Q: The target is ribonuclease VapC from Gemmatimonadota: MIVYAESSAVLAWLLGEARGDEVAQALGGAERIVASDLTLVECERVLIRAWSSGLLSEAARADQGAHLSRAAARWTILTLDEAVTERARRPFPLEPVRTLDALHLACALVARSAAPDVAVLSLDQHVLENATRLGFEVLP

The starting nanobody, numbered sequentially, is: QVQLVESGGGLVQAGGSLRLSCAASGFTVGHVSMYWYRQAPGKEREWVAAIRLIGGKIEYADSVKGRFTISRDNAKNTVYLQMNSLKPEDTAVYYCYVPRFEPYWGQGTQVTVSA

Modelled complex:
């Protein structure tokens, strides 16, 4: 099974938040992990914001960034190209959908167009509900 | 290689105290969120305490608030659970948990509180 990893799930896994072990199990069980440039940007921005707010040491921010980069080196990373952006400009089954969530769902649709068995891995309920309506298997 | 090694369990009378340790290797404590869980015989594992990465936020299960204290010592790469005013219902195997790295769980340490 190919898994599209949405940012909320990657963050929970990366930061060791609640349900991070469920995400880790889903990532470990996947034949291939797909994410996007958006996933990487969102995760890094969270780390930067925590550091600049005094809630995360510089050493911890750097270490977490390095772990993300090493994991992502083994993933398939989609760019936010015309196929993704065109789809994100169209409605989803359960509007309203936030811009970043629309981009993630569009990435998942693009991934499914290239591979027949894509599940959406997310901890964001609105993303999961839309993915289900779009016919995706959802994880965790 | 990541390892989590719990220690400090034992037999204690009700009202007593124990200090559990979780010595970590292969990653830096303080760079991840860390948790204590426990599992009583015949029951599911239950969350006990957390020390979060962002902001170092500390949280406890209601059943242990005011009696248990989680802490960490970054120099020793170790997380602690100080357990005071122990009750027989605290009897369980206590586990250190880090959802980020396999193995996610330590081996556990038995705590037994006699009436």
């Amino acid at each position: 099974m190919i898994v599209y990893a949405e940012s909320s799930a990657v963050l929970a896994w990366l930061l060791g938040e609640a349900r991070g072990d469920e995400v880790a199990q889903a990532l470990g069980g996947a034949e291939r992990i797909v994410a996007s440039d958006l996933t990487l940007v969102e995760c890094e921005r969270v780390l930067i914001r925590a550091w600049s707010s005094g809630l995360l040491s510089e050493a911890a921010r750097a270490d977490q960034g390095a772990h993300l980069s090493r994991a992502a080196a083994r993933w398939t990373i989609l760019t936010l190209d015309e196929a993704v952006t065109e789809r994100a400009r169209r409605p989803f089954p359960l509007e309203p959908v936030r811009t970043l969530d629309a981009l993630h769902l569009a990435c998942a649709l693009v991934a499914r167009s290239a591979a027949p068995d894509v599940a959406v891995l997310s901890l964001d309920q609105h993303v999961l509900e839309n993915a289900t309506r779009l016919g995706f298997e959802v994880l965790p | 290689q990541v390892q989590l090694v719990e220690s400090g369990g034992g037999l204690v009378q009700a009202g007593g105290s124990l200090r559990l340790s979780c010595a970590a290797s292969g990653f830096t404590v303080g760079h991840v969120s860390m948790y204590w869980y426990r599992q009583a015989p015949g029951k599911e594992r239950e969350w006990v305490a957390a020390i979060r990465l962002i902001g170092g936020k500390i949280e406890y299960a209601d059943s242990v608030k005011g009696r248990f204290t989680i802490s960490r010592d970054n120099a020793k790469n170790t997380v602690y659970l100080q357990m005071n005013s122990l009750k027989p219902e605290d009897t369980a195997v206590y586990y250190c948990y880090v959802p980020r790295f396999e193995p996610y769980w330590g081996q556990g340490t038995q705590v037994t509180v006699s009436a």

A: Every structure and binding outcome here comes from prediction rather than measurement.

Q: Is the nanobody's H31F+P99L variant going to bind the target worse?

A: Yes, it is predicted to bind worse. F31 still rests against target A59, A60 and D63, but cannot make histidine's hydrogen bond to D63. L99 reaches target W13 and gives up proline's contact with D21. The starting design remains the baseline.

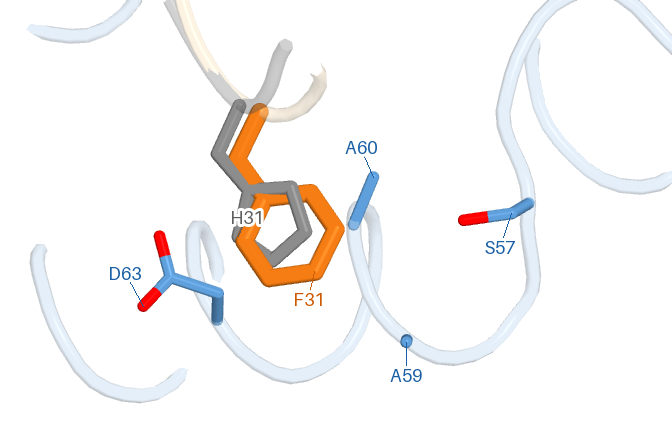
H31F beside target A59, A60 and D63, with the old side chain gray, the new one orange and target residues blue. Dashes in these pictures mark polar contacts in a single prediction; the description keeps to bonds found in a majority of the models.

Q: What's the binding verdict on Y35F+L53V?

A: Favorable: stronger predicted binding. Without its hydroxyl, binder position 35 loses a hydrogen bond to the target's G16 backbone and lies against E17. The shorter V53 trades target L56 and Q64 for L15, which binder V32 now touches too. Better hydrophobic cover of L15 may help, though neither swap is isolated. Both enter the baseline.

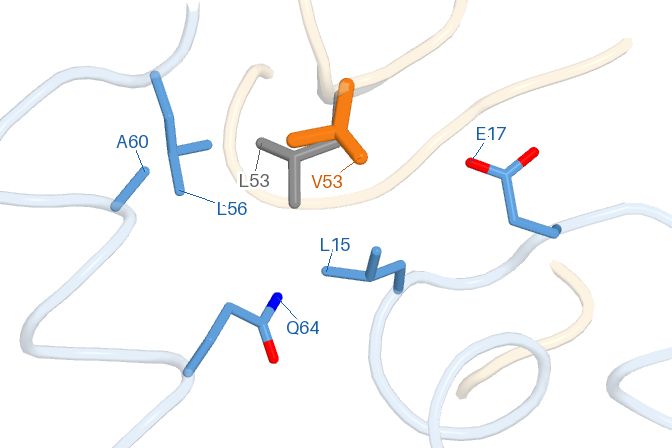
L53V among target L15, L56 and Q64.

Q: What's the binding outcome of I54L+Y97K?

A: No meaningful shift is predicted. L54 keeps target L15 but exchanges A50 and L55 for L56. K97 loses tyrosine's hydrogen bond and packing with target D21. New bonds from binder S33 and R52 to the target backbone may offset the losses. The baseline stays.

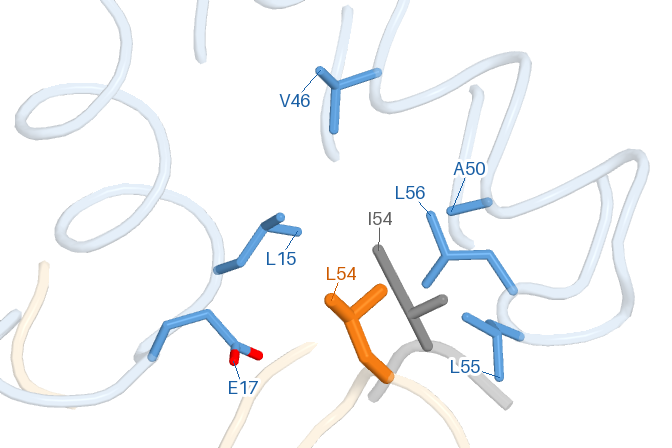
I54L near target L15, A50, L55 and L56.

Q: Is H31Y+F35H going to bind worse?

A: Yes, worse in the model, so neither swap is kept. Y31 lacks the hydrogen bond to target D63, H35 leaves target E17 and only grazes G16, and the nanobody shifts on the surface.

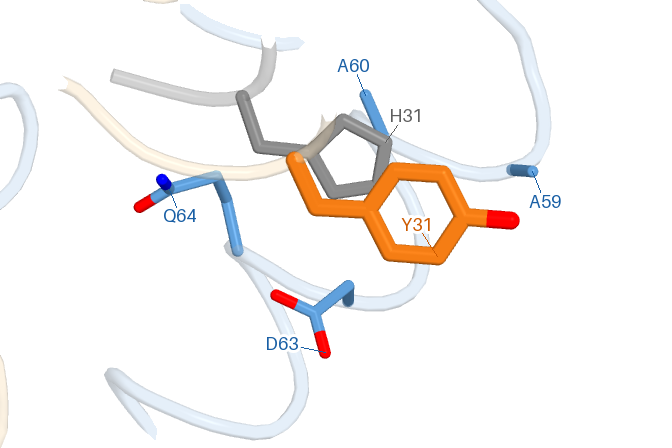
H31Y beside target A59, A60, D63 and Q64.

Q: What's the verdict on H31Y+F35H+P103Q?

A: Unfavorable: much weaker predicted binding, with no reliable placement of the nanobody. Only P103Q separates this from the previous variant, yet binder P103 has no stable target contact. Its rigid ring may support the CDR3 loop's shape. The baseline holds.

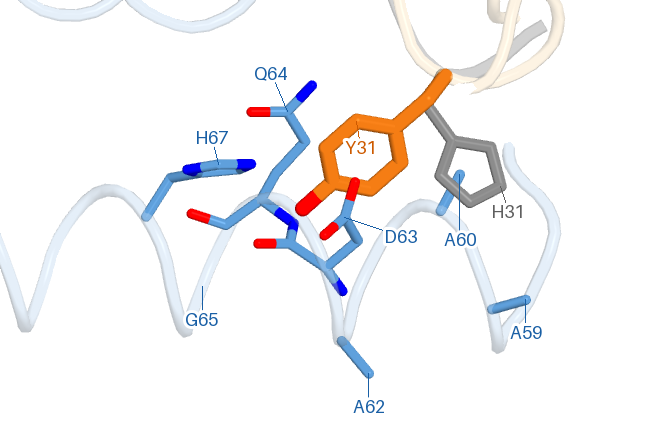
H31Y overlaid on the baseline pose, near target A59, A60 and D63.

Q: What's the outcome of S33R+Y97S+R100K?

A: A large predicted reduction, leaving the baseline unchanged. The original binder residues all make hydrogen bonds: S33 to target L15 and E17, Y97 to target D21, and R100 to the target's L14 backbone. The variant's pose is too uncertain to show which swap matters.

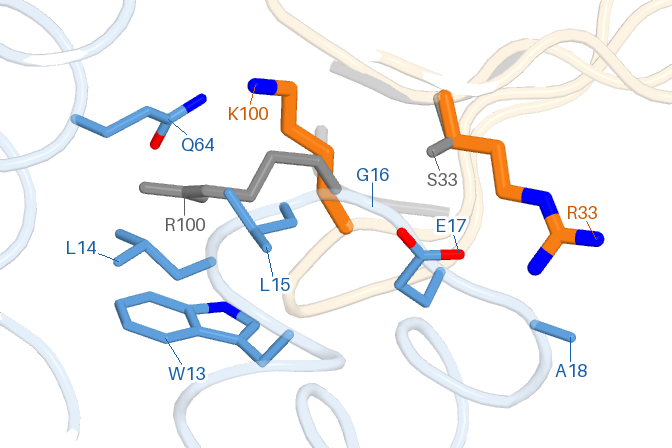
R100K and S33R overlaid on the baseline pose, near target W13, L14, L15 and E17.

Q: Will V53I+I54F bind worse?

A: Yes, weaker binding is expected, and the pair is dropped. Both residues keep target L15 and add L56, while F54 also gains target V46 and loses L55. The contacts offer no clear explanation, though the extra bulk may fit less comfortably.

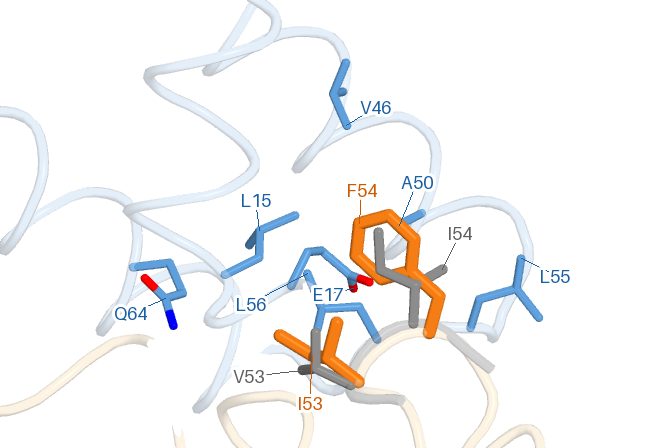
V53I and I54F among target L15, V46, A50, L55 and L56.

Q: What's the binding verdict on H31F+V53L?

A: Unfavorable: far weaker computed binding. F31 gives up the hydrogen bond to target D63, and L53 turns from target L15 back to L56 and Q64. Binder V32 loses L15 as well, so polar and hydrophobic losses may combine. The baseline stands.

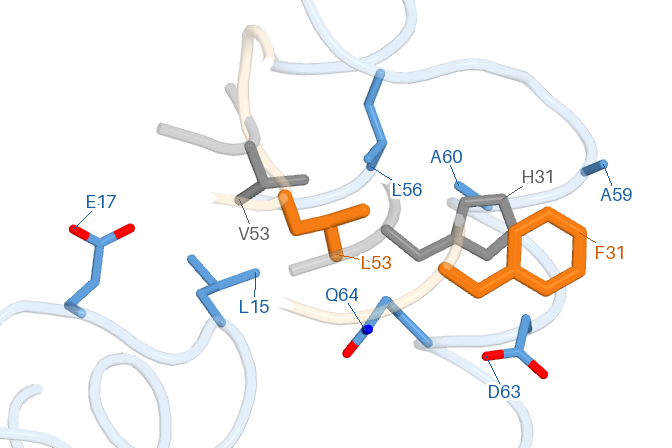
H31F and V53L with target L15, L56, D63 and Q64.

Q: What's the outcome of I54W+R100W?

A: A steep reduction in modelled binding, so neither is kept. In the baseline, I54 nestles among target L15, A50 and L55, while R100 lies against target W13 and L14. Tryptophan may be too bulky at either site, but the variant has no trustworthy pose to confirm that.

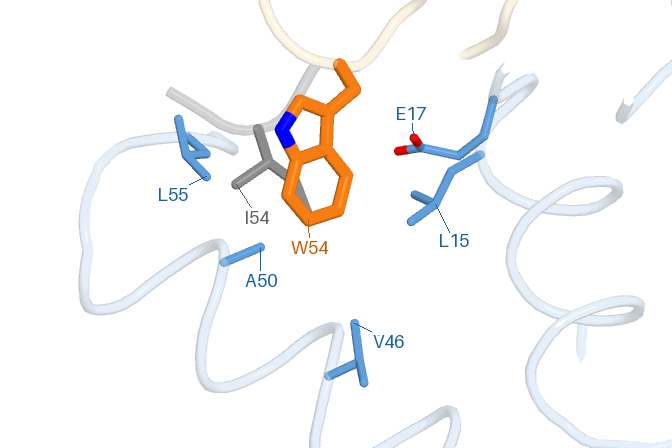
I54W near target L15, V46, A50 and L55.

Q: Is G55I+Y97I going to bind worse?

A: Yes, far worse by prediction, with no dependable pose. Binder G55 normally bonds backbone to backbone with target L55, a geometry that branched isoleucine might strain. I97 also lacks the hydroxyl for bonding to target D21. The baseline is unchanged.

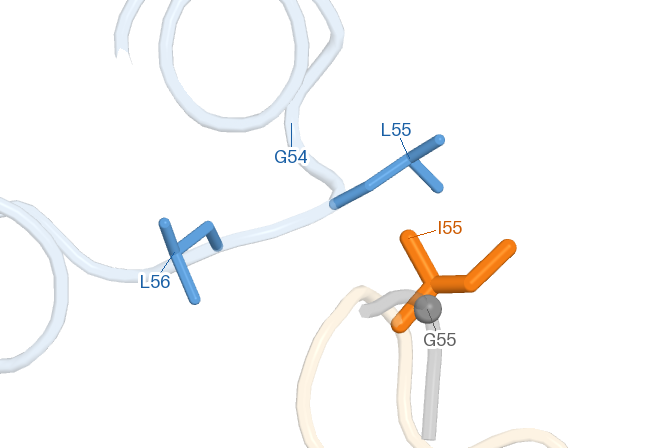
G55I overlaid on the baseline pose, beside target G54, L55 and L56.

Q: What's the verdict on H31F+S33N?

A: Unfavorable: much weaker predicted binding, and both are discarded. F31 again loses the bond to target D63. N33 preserves serine's bonds to target L15 and E17 and adds contact with G16, but binder V32 and V53 come off L15. The larger asparagine may disturb that neighboring packing.

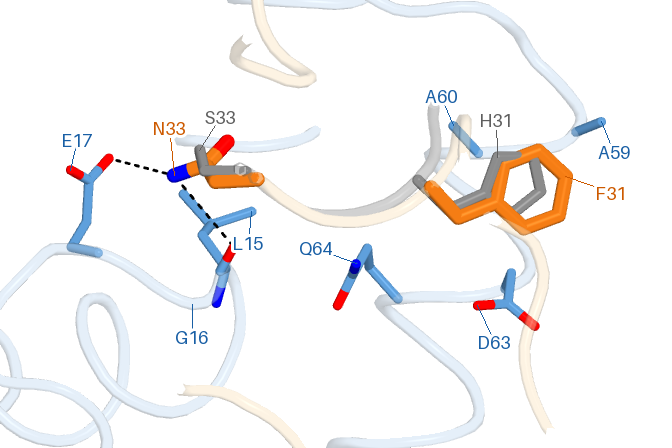
H31F and S33N with target L15, G16, E17 and D63.

Q: What's the binding outcome of F35H+P99L+F101M?

A: A predicted improvement. H35 trades packing on target E17 for a hydrogen bond to the G16 backbone and contact with A18. L99 leaves target D21 for W13. Flexible M101 keeps target H67, adds W13 and A71, and bonds to W13 through its backbone. Binder R100 moves off W13 to form a salt bridge with target D63.

H35 and L99 have each appeared in losing variants that also replaced binder H31, so context seems to matter. All three swaps join the baseline, with none credited alone.

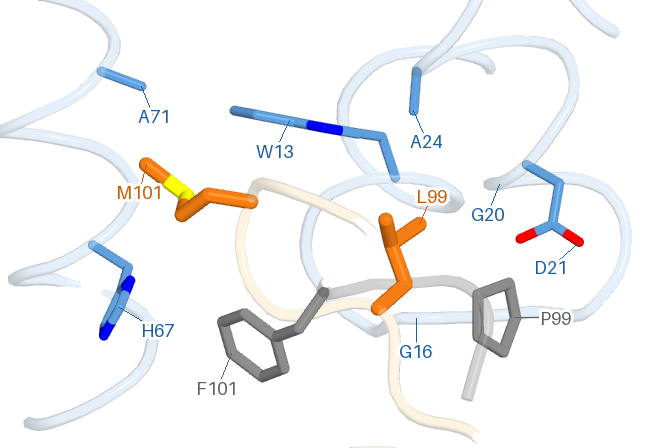
P99L and F101M around target W13, G20, H67 and A71.

Q: Is I58T+R100Q going to bind worse?

A: No, it is predicted to bind better, and it becomes the baseline. Neither residue at binder position 58 makes lasting target contact. Neutral Q100 retains the hydrogen bond to target H67 but loses the packing there and the salt bridge with D63. Binder M101 also loses target A71. These contacts don't explain the gain.

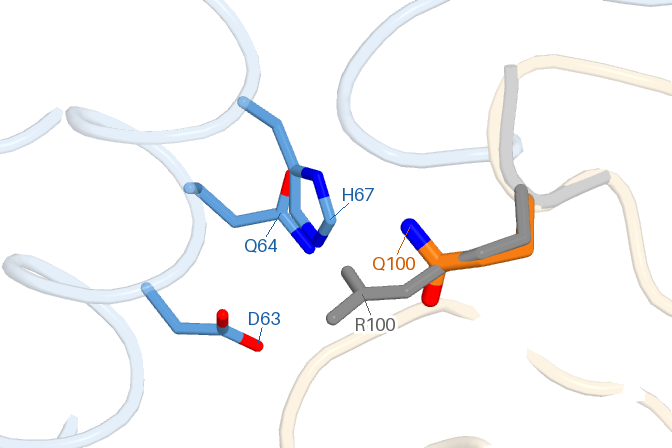
R100Q beside target D63, Q64 and H67.

Q: What's the verdict on H35N+R52Y+L99Q?

A: Unfavorable: weaker modelled binding. N35 only brushes target G16, losing histidine's hydrogen bond. Y52 still touches target E17 but has no positive charge for the salt bridge. Polar Q99 leaves target W13, G16 and G20 for A24. Any of these could contribute, and the baseline stays.

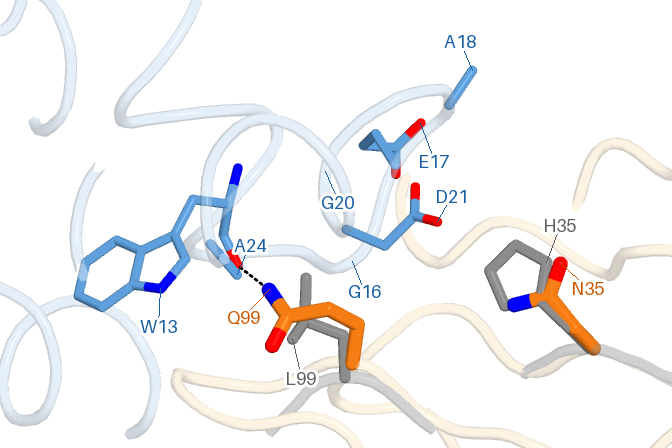
H35N and L99Q near target W13, G16, A18 and A24.

Q: What's the outcome of G55A+Y97L?

A: A large predicted reduction, so neither carries forward. A55 keeps the backbone bond to target L55 and adds packing there, while L97 loses target D21. Since losing that contact was tolerated in I54L+Y97K, replacing glycine may be the problem, though it isn't isolated.

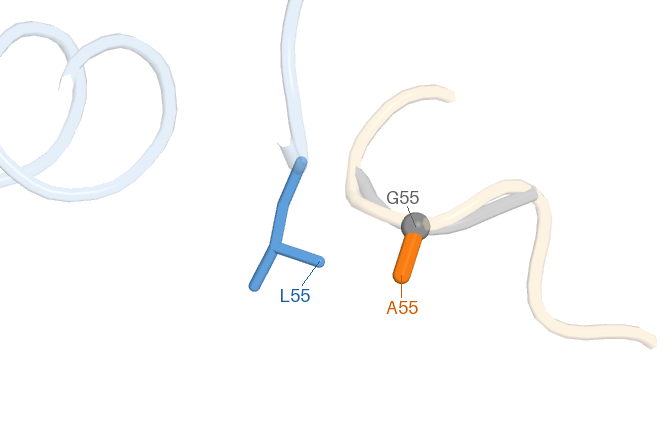
G55A beside target L55.

Q: Will H35L+L99P bind worse?

A: Yes, much worse in the prediction. The L35 side chain cannot hydrogen-bond to target G16, and P99 keeps G16 but loses target W13 and G20. Bonds from binder Q100 and M101 to the target vanish too, suggesting the disturbance spreads along CDR3. The baseline holds.

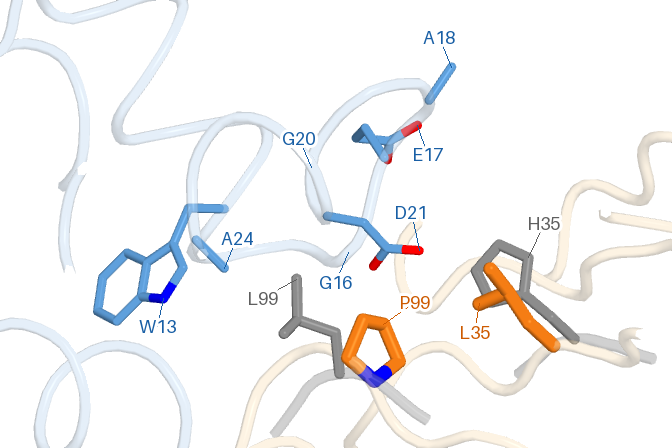
H35L and L99P near target W13, G16, A18 and G20.

Q: Which design is best overall?

A: The one carrying Y35H+L53V+I58T+P99L+R100Q+F101M, which has a confidently modelled interface and far better predicted binding than the start: QVQLVESGGGLVQAGGSLRLSCAASGFTVGHVSMHWYRQAPGKEREWVAAIRVIGGKTEYADSVKGRFTISRDNAKNTVYLQMNSLKPEDTAVYYCYVLQMEPYWGQGTQVTVSA

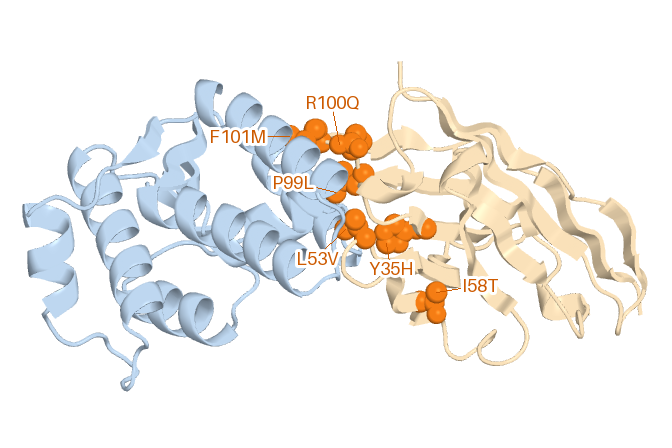
The final complex, with the target pale blue, the binder pale orange and side chains that differ from the start as orange spheres.

Q: What does this target want from a binder?

A: The predictions favor modestly sized hydrophobic side chains: binder V32, V53 and I54 around target L15, and binder L99 and M101 against target W13. Polar partners complete the interface, with binder H31 bonding to target D63, binder S33 and H35 to the target backbone at L15 and G16, and binder R52 pairing with target E17. Binder Y97 meets target D21, though that contact isn't always needed. Neutral Q100 bonds to target H67, and a salt bridge from that position appears dispensable.

The predictions also favor keeping binder H31, since every variant with phenylalanine or tyrosine there fares worse. They argue against enlarging binder S33 or G55, placing aromatics at 54, or swapping P103 for glutamine. Because the swaps come in combinations, these preferences for individual positions remain inferences.